# Tuning a helical minibinder against a MIP18 family-like protein

The starting design is a 90-residue minibinder that lays its third helix across a loop-rich patch of its target, a MIP18 family-like domain-containing protein from Burkholderiales. All structures and binding effects here are computed rather than measured.

Target sequence: MEPELIAALEARIREALHSVQDPEMGENIVDLGLLEGILIDDQGVQVTLIPTSATCPMADVILDDAQAAVEAVCPAGTSVEIDMDWEQVWSPDRLAPALRERFGW

Starting design: SDNDDEEIDEIIKKILEYGEELAKDGDPDAEKFYKKLKELLEALKKASFGAAFMILQLLKAFVERQYRKDGKEPSRRIYELILELMRIYQ

Predicted structure:
Amino acid sequence: MEPELIAALEARIREALHSVQDPEMGENIVDLGLLEGILIDDQGVQVTLIPTSATCPMADVILDDAQAAVEAVCPAGTSVEIDMDWEQVWSPDRLAPALRERFGW
Amino acid sequence: SDNDDEEIDEIIKKILEYGEELAKDGDPDAEKFYKKLKELLEALKKASFGAAFMILQLLKAFVERQYRKDGKEPSRRIYELILELMRIYQ
């Protein structure tokens, strides 16, 4: 896939993920800094998220919502996998500027 | 549990005592830190488990920054108490 098309798809995926809410925080997962990365290659699309807690009881809801949102902007037949990186530790430096300002960070 | 709630309240009380000790001399930075500490601890007590984790990470980051600036024992004690809270919330 051409680099320009990969970048455009990544941007569409990132925008789609803004529709995915963390149900406990009431904010979207991108602004909360829960999106670790997007990988687009010949195997498909892989999105990696950071858990909101060590056990993350809402993980399945977030994963399902993210799956649906990303699939909706991908070409038909694209393999989409959404995973949690349980080894990554969230920090407030990950917050979007507006949320960072709201928390006083 | 009710036992965890009592332990949490005791730890929060100690954190606030150390925060007040830092702010006693009228240092504007210590007063701002103490105000933020109170705000985040109140939010923690109202939070669901997922929100609590994020608030605890904020508390940890704020006290690390404070201790880096002041090098004072009350800041270090608050840091240790926040780590203890984090263990209870797991």
């Amino acid at each position: 896939m051409e680099p320009e098309l990969i970048a455009a798809l990544e941007a569409r995926i990132r925008e789609a993920l803004h529709s995915v809410q963390d149900p406990e925080m009431g904010e979207n997962i991108v602004d909360l800094g829960l999106l670790e990365g997007i990988l687009i290659d010949d195997q498909g699309v892989q999105v990696t998220l950071i858990p909101t807690s060590a056990t993350c009881p809402m993980a399945d809801v977030i994963l399902d919502d993210a799956q649906a949102a990303v699939e909706a902007v991908c070409p038909a037949g694209t393999s989409v996998e959404i995973d949690m990186d349980w080894e990554q530790v969230w920090s407030p430096d990950r917050l979007a500027p507006a949320l960072r300002e709201r928390f006083g960070w | 549990s009710d036992n965890d709630d009592e332990e949490i309240d005791e730890i929060i009380k100690k954190i606030l005592e150390y925060g007040e000790e830092l702010a006693k001399d009228g240092d504007p930075d210590a007063e701002k830190f103490y105000k933020k500490l109170k705000e985040l601890l109140e939010a923690l007590k109202k939070a669901s488990f997922g929100a609590a984790f994020m608030i605890l990470q904020l508390l940890k980051a704020f006290v690390e920054r404070q201790y880096r600036k002041d090098g004072k024992e009350p800041s270090r004690r608050i840091y240790e108490l926040i780590l203890e809270l984090m263990r209870i919330y797991q």

At one end, binder Ser48 and Gly50 meet target Glu24. In the middle, binder Met54 rests on target Met25, Leu32 and Trp90, while binder Leu58 meets target Pro92 and Phe103. Farther along, binder Ala61, Phe62 and Arg65 gather around target Trp105. Each mutant edits the best binder so far, called the parent, and replaces it only by ranking better.

## 1. Q57E, A61V, F62I

Q: Do Q57E, A61V and F62I tend to improve or spoil binding?

A: They tend to spoil predicted binding. In the parent, Gln57 lies against target Trp90, while Ala61 and Phe62 share target Trp105. The mutant has no reliable placement, so the added charge and the two branched side chains all remain suspects.

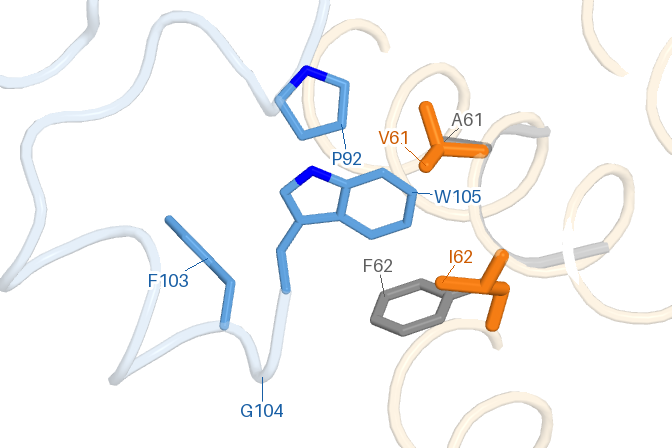
F62I and A61V, overlaid on the parent's pose near target Pro92, Phe103 and Trp105, with old side chains gray, new ones orange and target residues blue. Only one of the repeated predictions is pictured each time, with dashes for its possible hydrogen bonds; some don't hold up in repeat predictions, and the text doesn't count them.

## 2. S48Y

Q: Is binding lost with S48Y?

A: No, predicted binding improves, and this becomes the parent. The binder's loop serine rests on target Glu24, whereas tyrosine only grazes it. Neighboring binder Phe49 now meets Glu24, so the benefit may come from a resettled loop.

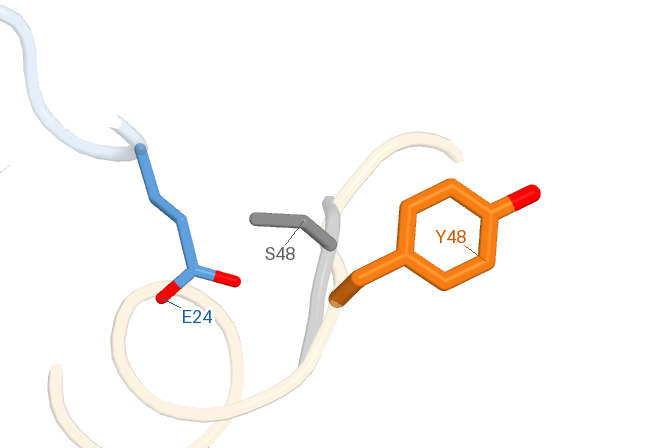
S48Y beside target Glu24.

## 3. K36V, F49Y, A61L

Q: Is the K36V, F49Y, A61L mutant better, worse or the same as the parent?

A: Far worse, by prediction. The parent's Lys36 hydrogen-bonds to the backbone of target Phe103, which a valine side chain cannot do. The other edits enlarge residues facing target Glu24 and Pro57, and Pro92 and Trp105, respectively. No convincing complex emerges to separate these effects.

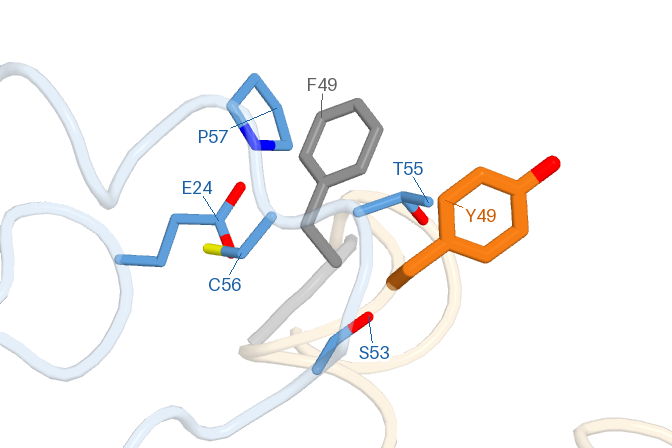
F49Y near target Glu24, Cys56 and Pro57.

## 4. L58F, R65D

Q: Do L58F and R65D strengthen or weaken the complex?

A: They weaken the modelled complex greatly, leaving its geometry uncertain. A rigid ring replaces the leucine against target Pro92 and Phe103, and a short acid replaces the arginine along target Trp105. Either crowding or lost reach could be responsible.

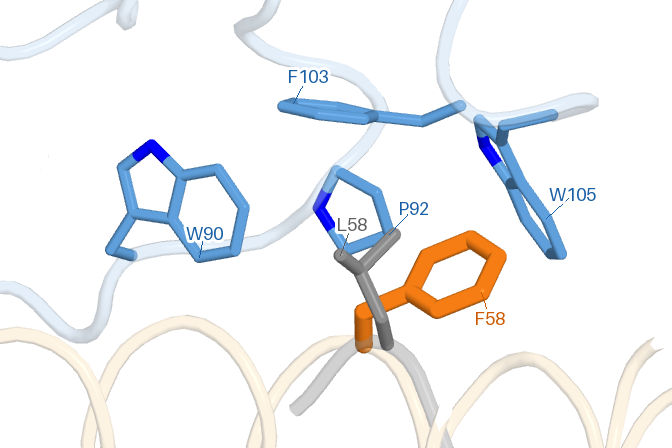
L58F, overlaid on the parent's pose among target Trp90, Pro92, Phe103 and Trp105.

## 5. M54Q, A61M, F62L

Q: Do M54Q, A61M and F62L improve or spoil binding?

A: They spoil predicted binding badly, and no dependable pose remains. Binder Met54 sits among target Met25, Leu32, Leu34 and Trp90, an oily setting that probably suits a polar amide poorly. The other edits reshape the surface facing target Trp105 and may share the blame.

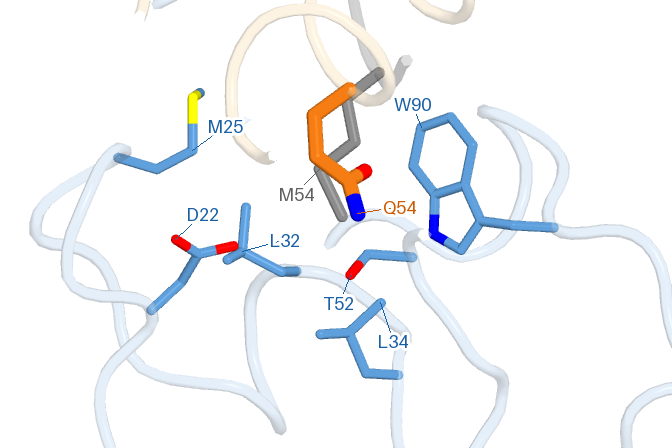
M54Q among target Met25, Leu32, Leu34 and Trp90.

## 6. A51Y, R65L

Q: Is binding lost with A51Y and R65L?

A: Yes, predicted binding falls sharply. Binder Ala51 is close enough to hydrogen-bond to target Glu24 through backbone, so tyrosine may not fit. Leucine also lacks arginine's reach along target Trp105. Without a trustworthy pose, both explanations are tentative.

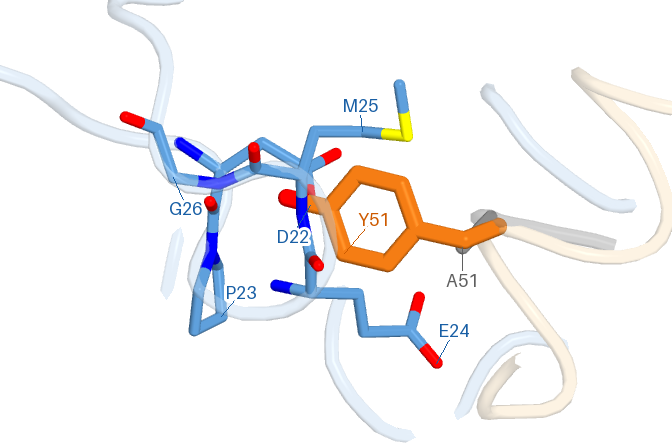
A51Y, overlaid on the parent's pose near target Asp22, Glu24 and Met25.

## 7. L58I

Q: Is the L58I mutant better, worse or the same as the parent?

A: Far worse in the prediction, with no settled placement. Binder Leu58 nestles against target Pro92 and Phe103. Isoleucine is the same size but branches nearer the backbone, which may fit poorly among this parent's surrounding side chains.

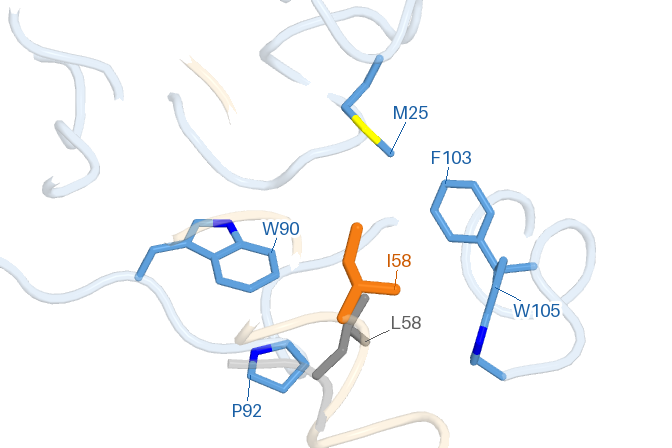
L58I near target Trp90, Pro92 and Phe103.

## 8. F53Q

Q: Does F53Q strengthen or weaken the complex?

A: It is predicted to do neither, so the parent keeps Phe53. Glutamine preserves the ring's contact with target Thr52 and also reaches target Ser53. These small polar residues apparently do not need an aromatic partner.

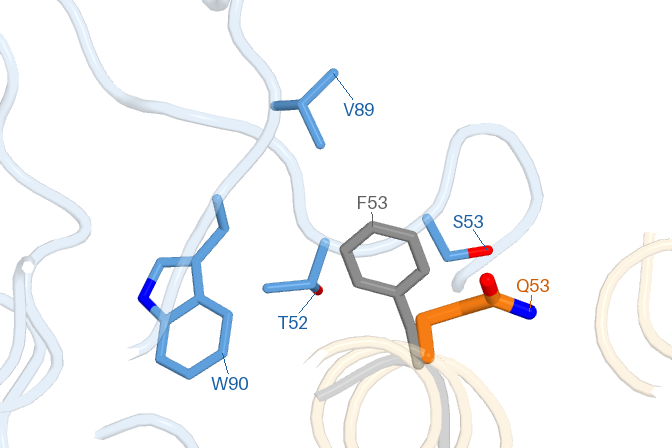
F53Q beside target Thr52, Ser53 and Trp90.

## 9. F49Y, A51G

Q: Do F49Y and A51G tend to improve or spoil binding?

A: They spoil computed binding severely, and the pose becomes unreliable. Tyrosine adds a hydroxyl to the ring facing target Glu24 and Pro57, while glycine may loosen the binder's third helix beside Glu24. F49Y has now appeared in two poor mutants, but never alone.

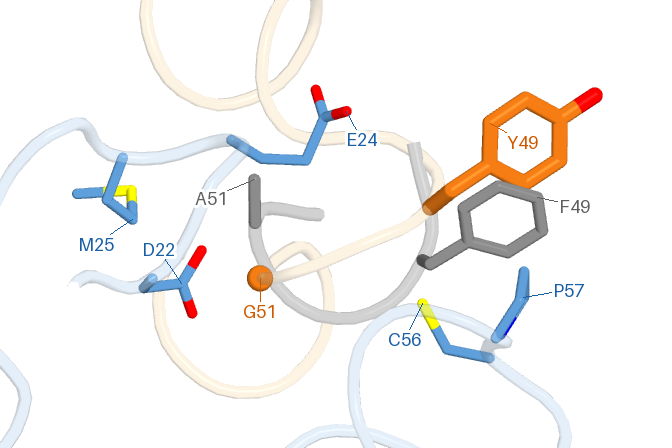
F49Y and A51G near target Glu24, Met25 and Pro57.

## 10. K36N, L58I, F62I

Q: Is binding lost with K36N, L58I and F62I?

A: No, predicted binding gains, and all three edits enter the parent. Binder Ile58 keeps leucine's partners, target Pro92 and Phe103, and adds Trp90 and Leu95. Binder Ile62 stays on target Trp105. Asn36 gives up lysine's hydrogen bond to target Phe103, but binder Leu40 now leans on that residue.

L58I fares very poorly alone, so its value evidently depends on its companions. Perhaps their smaller side chains let the helices settle differently.

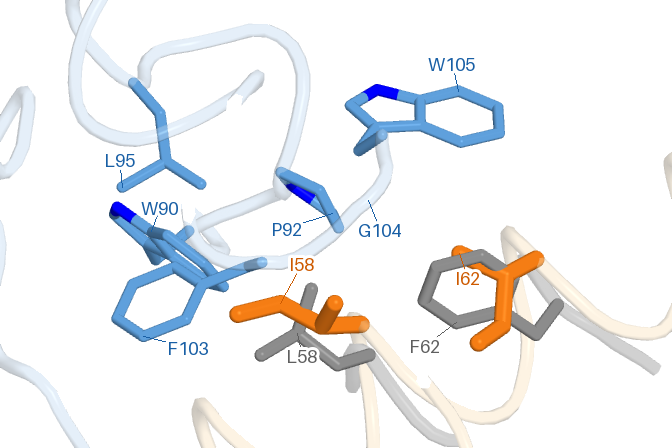
L58I and F62I among target Trp90, Pro92, Leu95, Phe103 and Trp105.

## 11. A43M, G50H

Q: Is the A43M, G50H mutant better, worse or the same as the parent?

A: Better, by prediction, and it becomes the parent. Binder Ala43 has no lasting contact, whereas methionine reaches target Met25 and Phe103. Binder His50 trades glycine's backbone hydrogen bond to target Glu24 for hydrogen bonds and packing with target Asp22 and Thr52. Binder Glu39 also gains a salt bridge to target Arg102. Either edit, or both, could drive the gain.

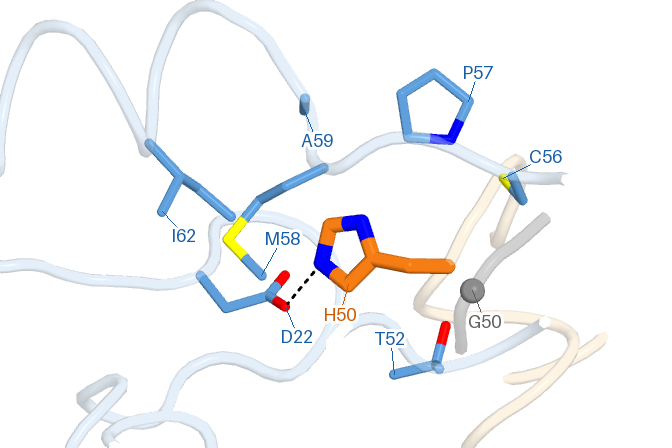
G50H near target Asp22, Thr52 and Cys56.

## 12. Y48S

Q: Does Y48S strengthen or weaken the complex?

A: Neither, in the model, so the parent retains Tyr48. Serine hydrogen-bonds to target Glu24, which tyrosine only brushes, but binder His50 and Met54 lose packing against target Asp22 and Leu34, respectively. Tyrosine's earlier advantage seems to depend on its surroundings.

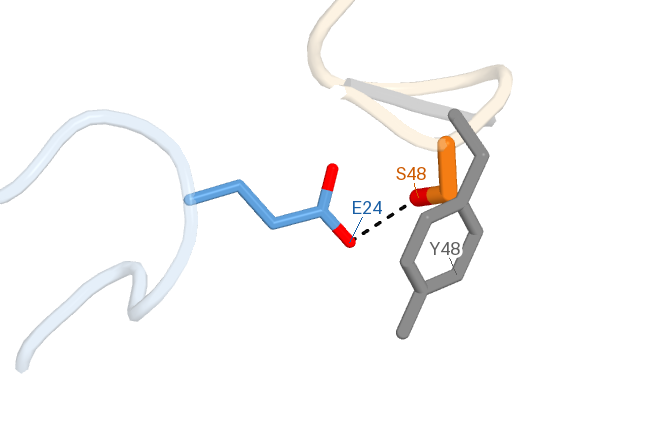
Y48S beside target Glu24.

## 13. A51V

Q: Does A51V tend to improve or spoil binding?

A: It tends to spoil predicted binding. Alanine fits against target Glu24 and Met25, but valine keeps only Met25, and binder Ile55 loses its own contact there. The branched side chain probably props the helix away from the target loop.

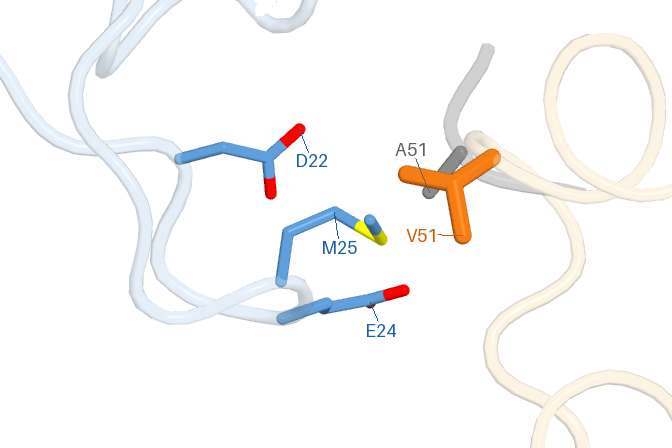
A51V against target Asp22, Glu24 and Met25.

## 14. N36R, I62F

Q: Is binding lost with N36R and I62F?

A: Yes, computed binding declines steeply. Binder residue 36 moves from target Phe103 to Gly104, while residue 62 still meets target Trp105. The salt bridge to target Arg102 disappears, and binder Met43 leaves target Met25. The added bulk may displace the second helix.

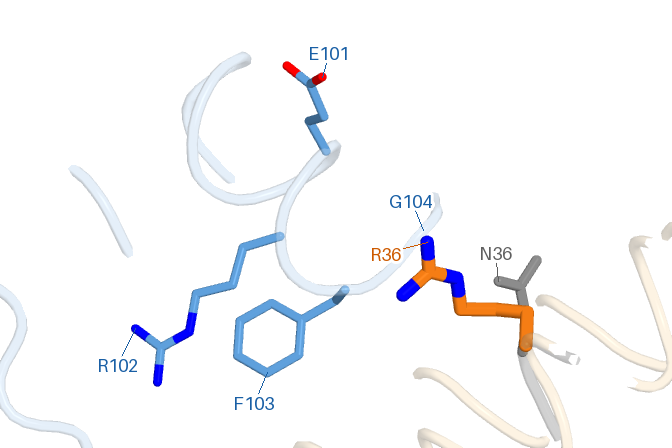
N36R near target Arg102, Phe103 and Gly104, with the parent overlaid on the mutant's pose.

## 15. L40F

Q: Is the L40F mutant better, worse or the same as the parent?

A: Worse, as modelled. Phenylalanine touches target Phe103 as leucine does, but binder Met43 loses that partner, and binder Glu39 no longer nestles against target Arg102. The ring seems to crowd its neighbors, a cost that a new hydrogen bond from binder Asn36 does not offset.

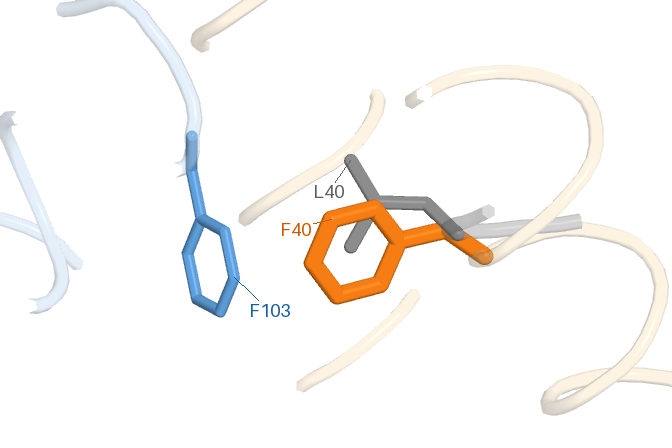
L40F against target Phe103.

## 16. I58A

Q: Does I58A strengthen or weaken the complex?

A: It greatly weakens the predicted complex. Isoleucine spans target Trp90, Pro92, Leu95 and Phe103, whereas alanine touches only Trp105. The binder shifts and loses its salt bridge to target Arg102, suggesting that filling this hydrophobic hollow holds the wider interface in place.

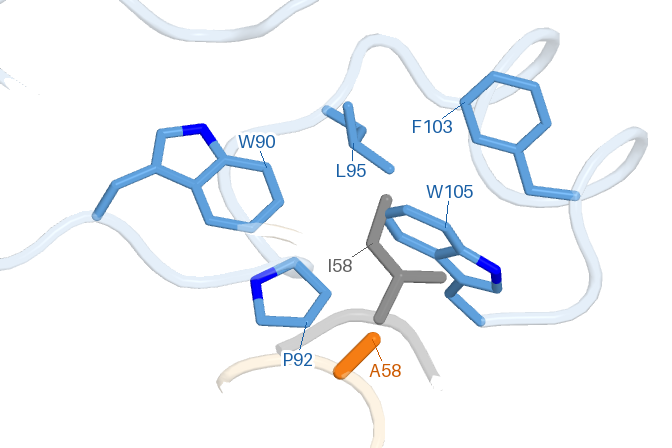
I58A among target Trp90, Pro92, Leu95, Phe103 and Trp105.

## 17. L40I, A51N, M54H

Q: Do L40I, A51N and M54H improve or spoil binding?

A: They spoil predicted binding badly, leaving no credible pose. Histidine puts a polar ring where methionine meets target Met25, Leu32, Leu34 and Trp90. Asparagine adds bulk beside target Glu24, and isoleucine changes the shape facing target Phe103. Any of these could contribute.

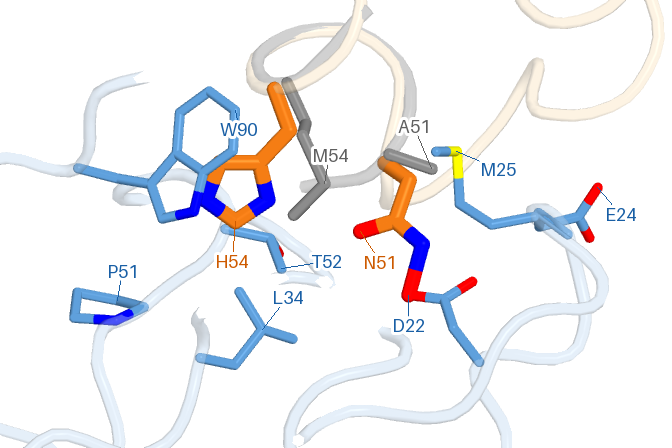
M54H and A51N near target Glu24, Met25, Leu34 and Trp90.

## 18. E39K, F53D

Q: Is binding lost with E39K and F53D?

A: Yes, predicted binding declines. Lysine hydrogen-bonds to the backbone of target Arg102, but replaces glutamate's salt bridge with a pairing of like charges. Aspartate only skims target Thr52, where phenylalanine covers both Thr52 and Ser53. Both losses may matter.

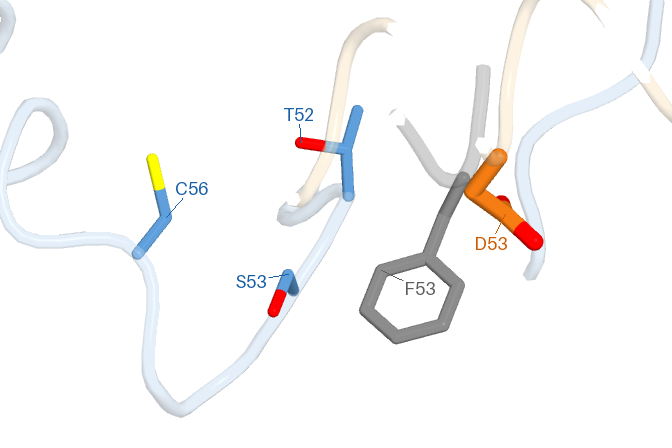
F53D near target Thr52, Ser53 and Cys56.

## 19. K60L, R65K

Q: Is the K60L, R65K mutant better, worse or the same as the parent?

A: About the same, by prediction, so the parent stands. Binder position 60 makes no persistent contact with either side chain. At position 65, lysine reproduces arginine's hydrogen bond to the backbone of target Gly104 and its contact with Trp105, suggesting that either long, basic residue serves.

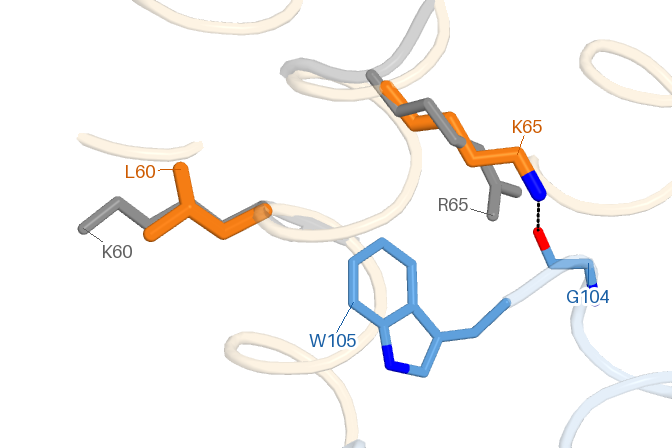
R65K and K60L with target Gly104 and Trp105.

## What this target wants

The best design is mutant 11, which carries K36N, A43M, S48Y, G50H, L58I and F62I and is predicted to bind far better than the start.

Final design: SDNDDEEIDEIIKKILEYGEELAKDGDPDAEKFYKNLKELLEMLKKAYFHAAFMILQILKAIVERQYRKDGKEPSRRIYELILELMRIYQ

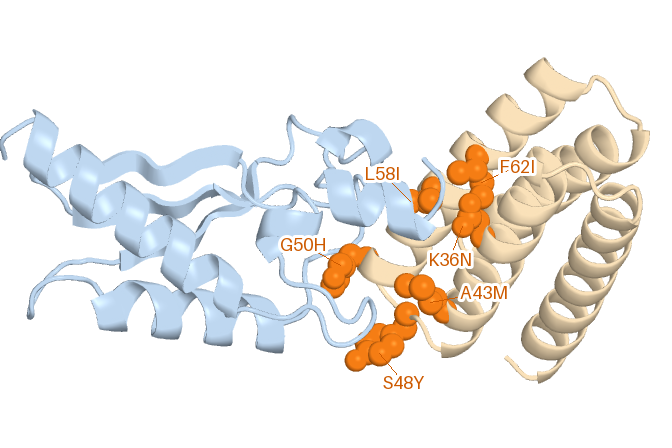
The final complex, with the target pale blue, the binder pale orange and side chains that differ from the start as orange spheres.

The predictions favor a hydrophobic center on the binder's third helix. Flexible Met54 lies among target Met25, Leu32, Leu34 and Trp90, while binder Ile58 fills the space between target Trp90, Pro92, Leu95 and Phe103. That isoleucine is favored in the company of binder Asn36 and Ile62. From the second helix, aliphatic Leu40 and Met43 close around target Phe103.

Around this center, the predictions favor matched polar partners: binder His50 for target Asp22 and Thr52, an acid at binder position 39 for target Arg102, and a long, basic residue at binder position 65 for target Gly104 and Trp105. These preferences rest on combined edits, so they are less certain. Binder positions 48, 53 and 60 tolerate some variation.

The clearest things to avoid in the binder are enlarging Ala51, putting phenylalanine at position 40 and trimming Ile58 to alanine. Mutants with polar replacements for Met54 also fare poorly, though always alongside other edits. Overall, the predictions favor side chains that fit both the target and their own neighbors.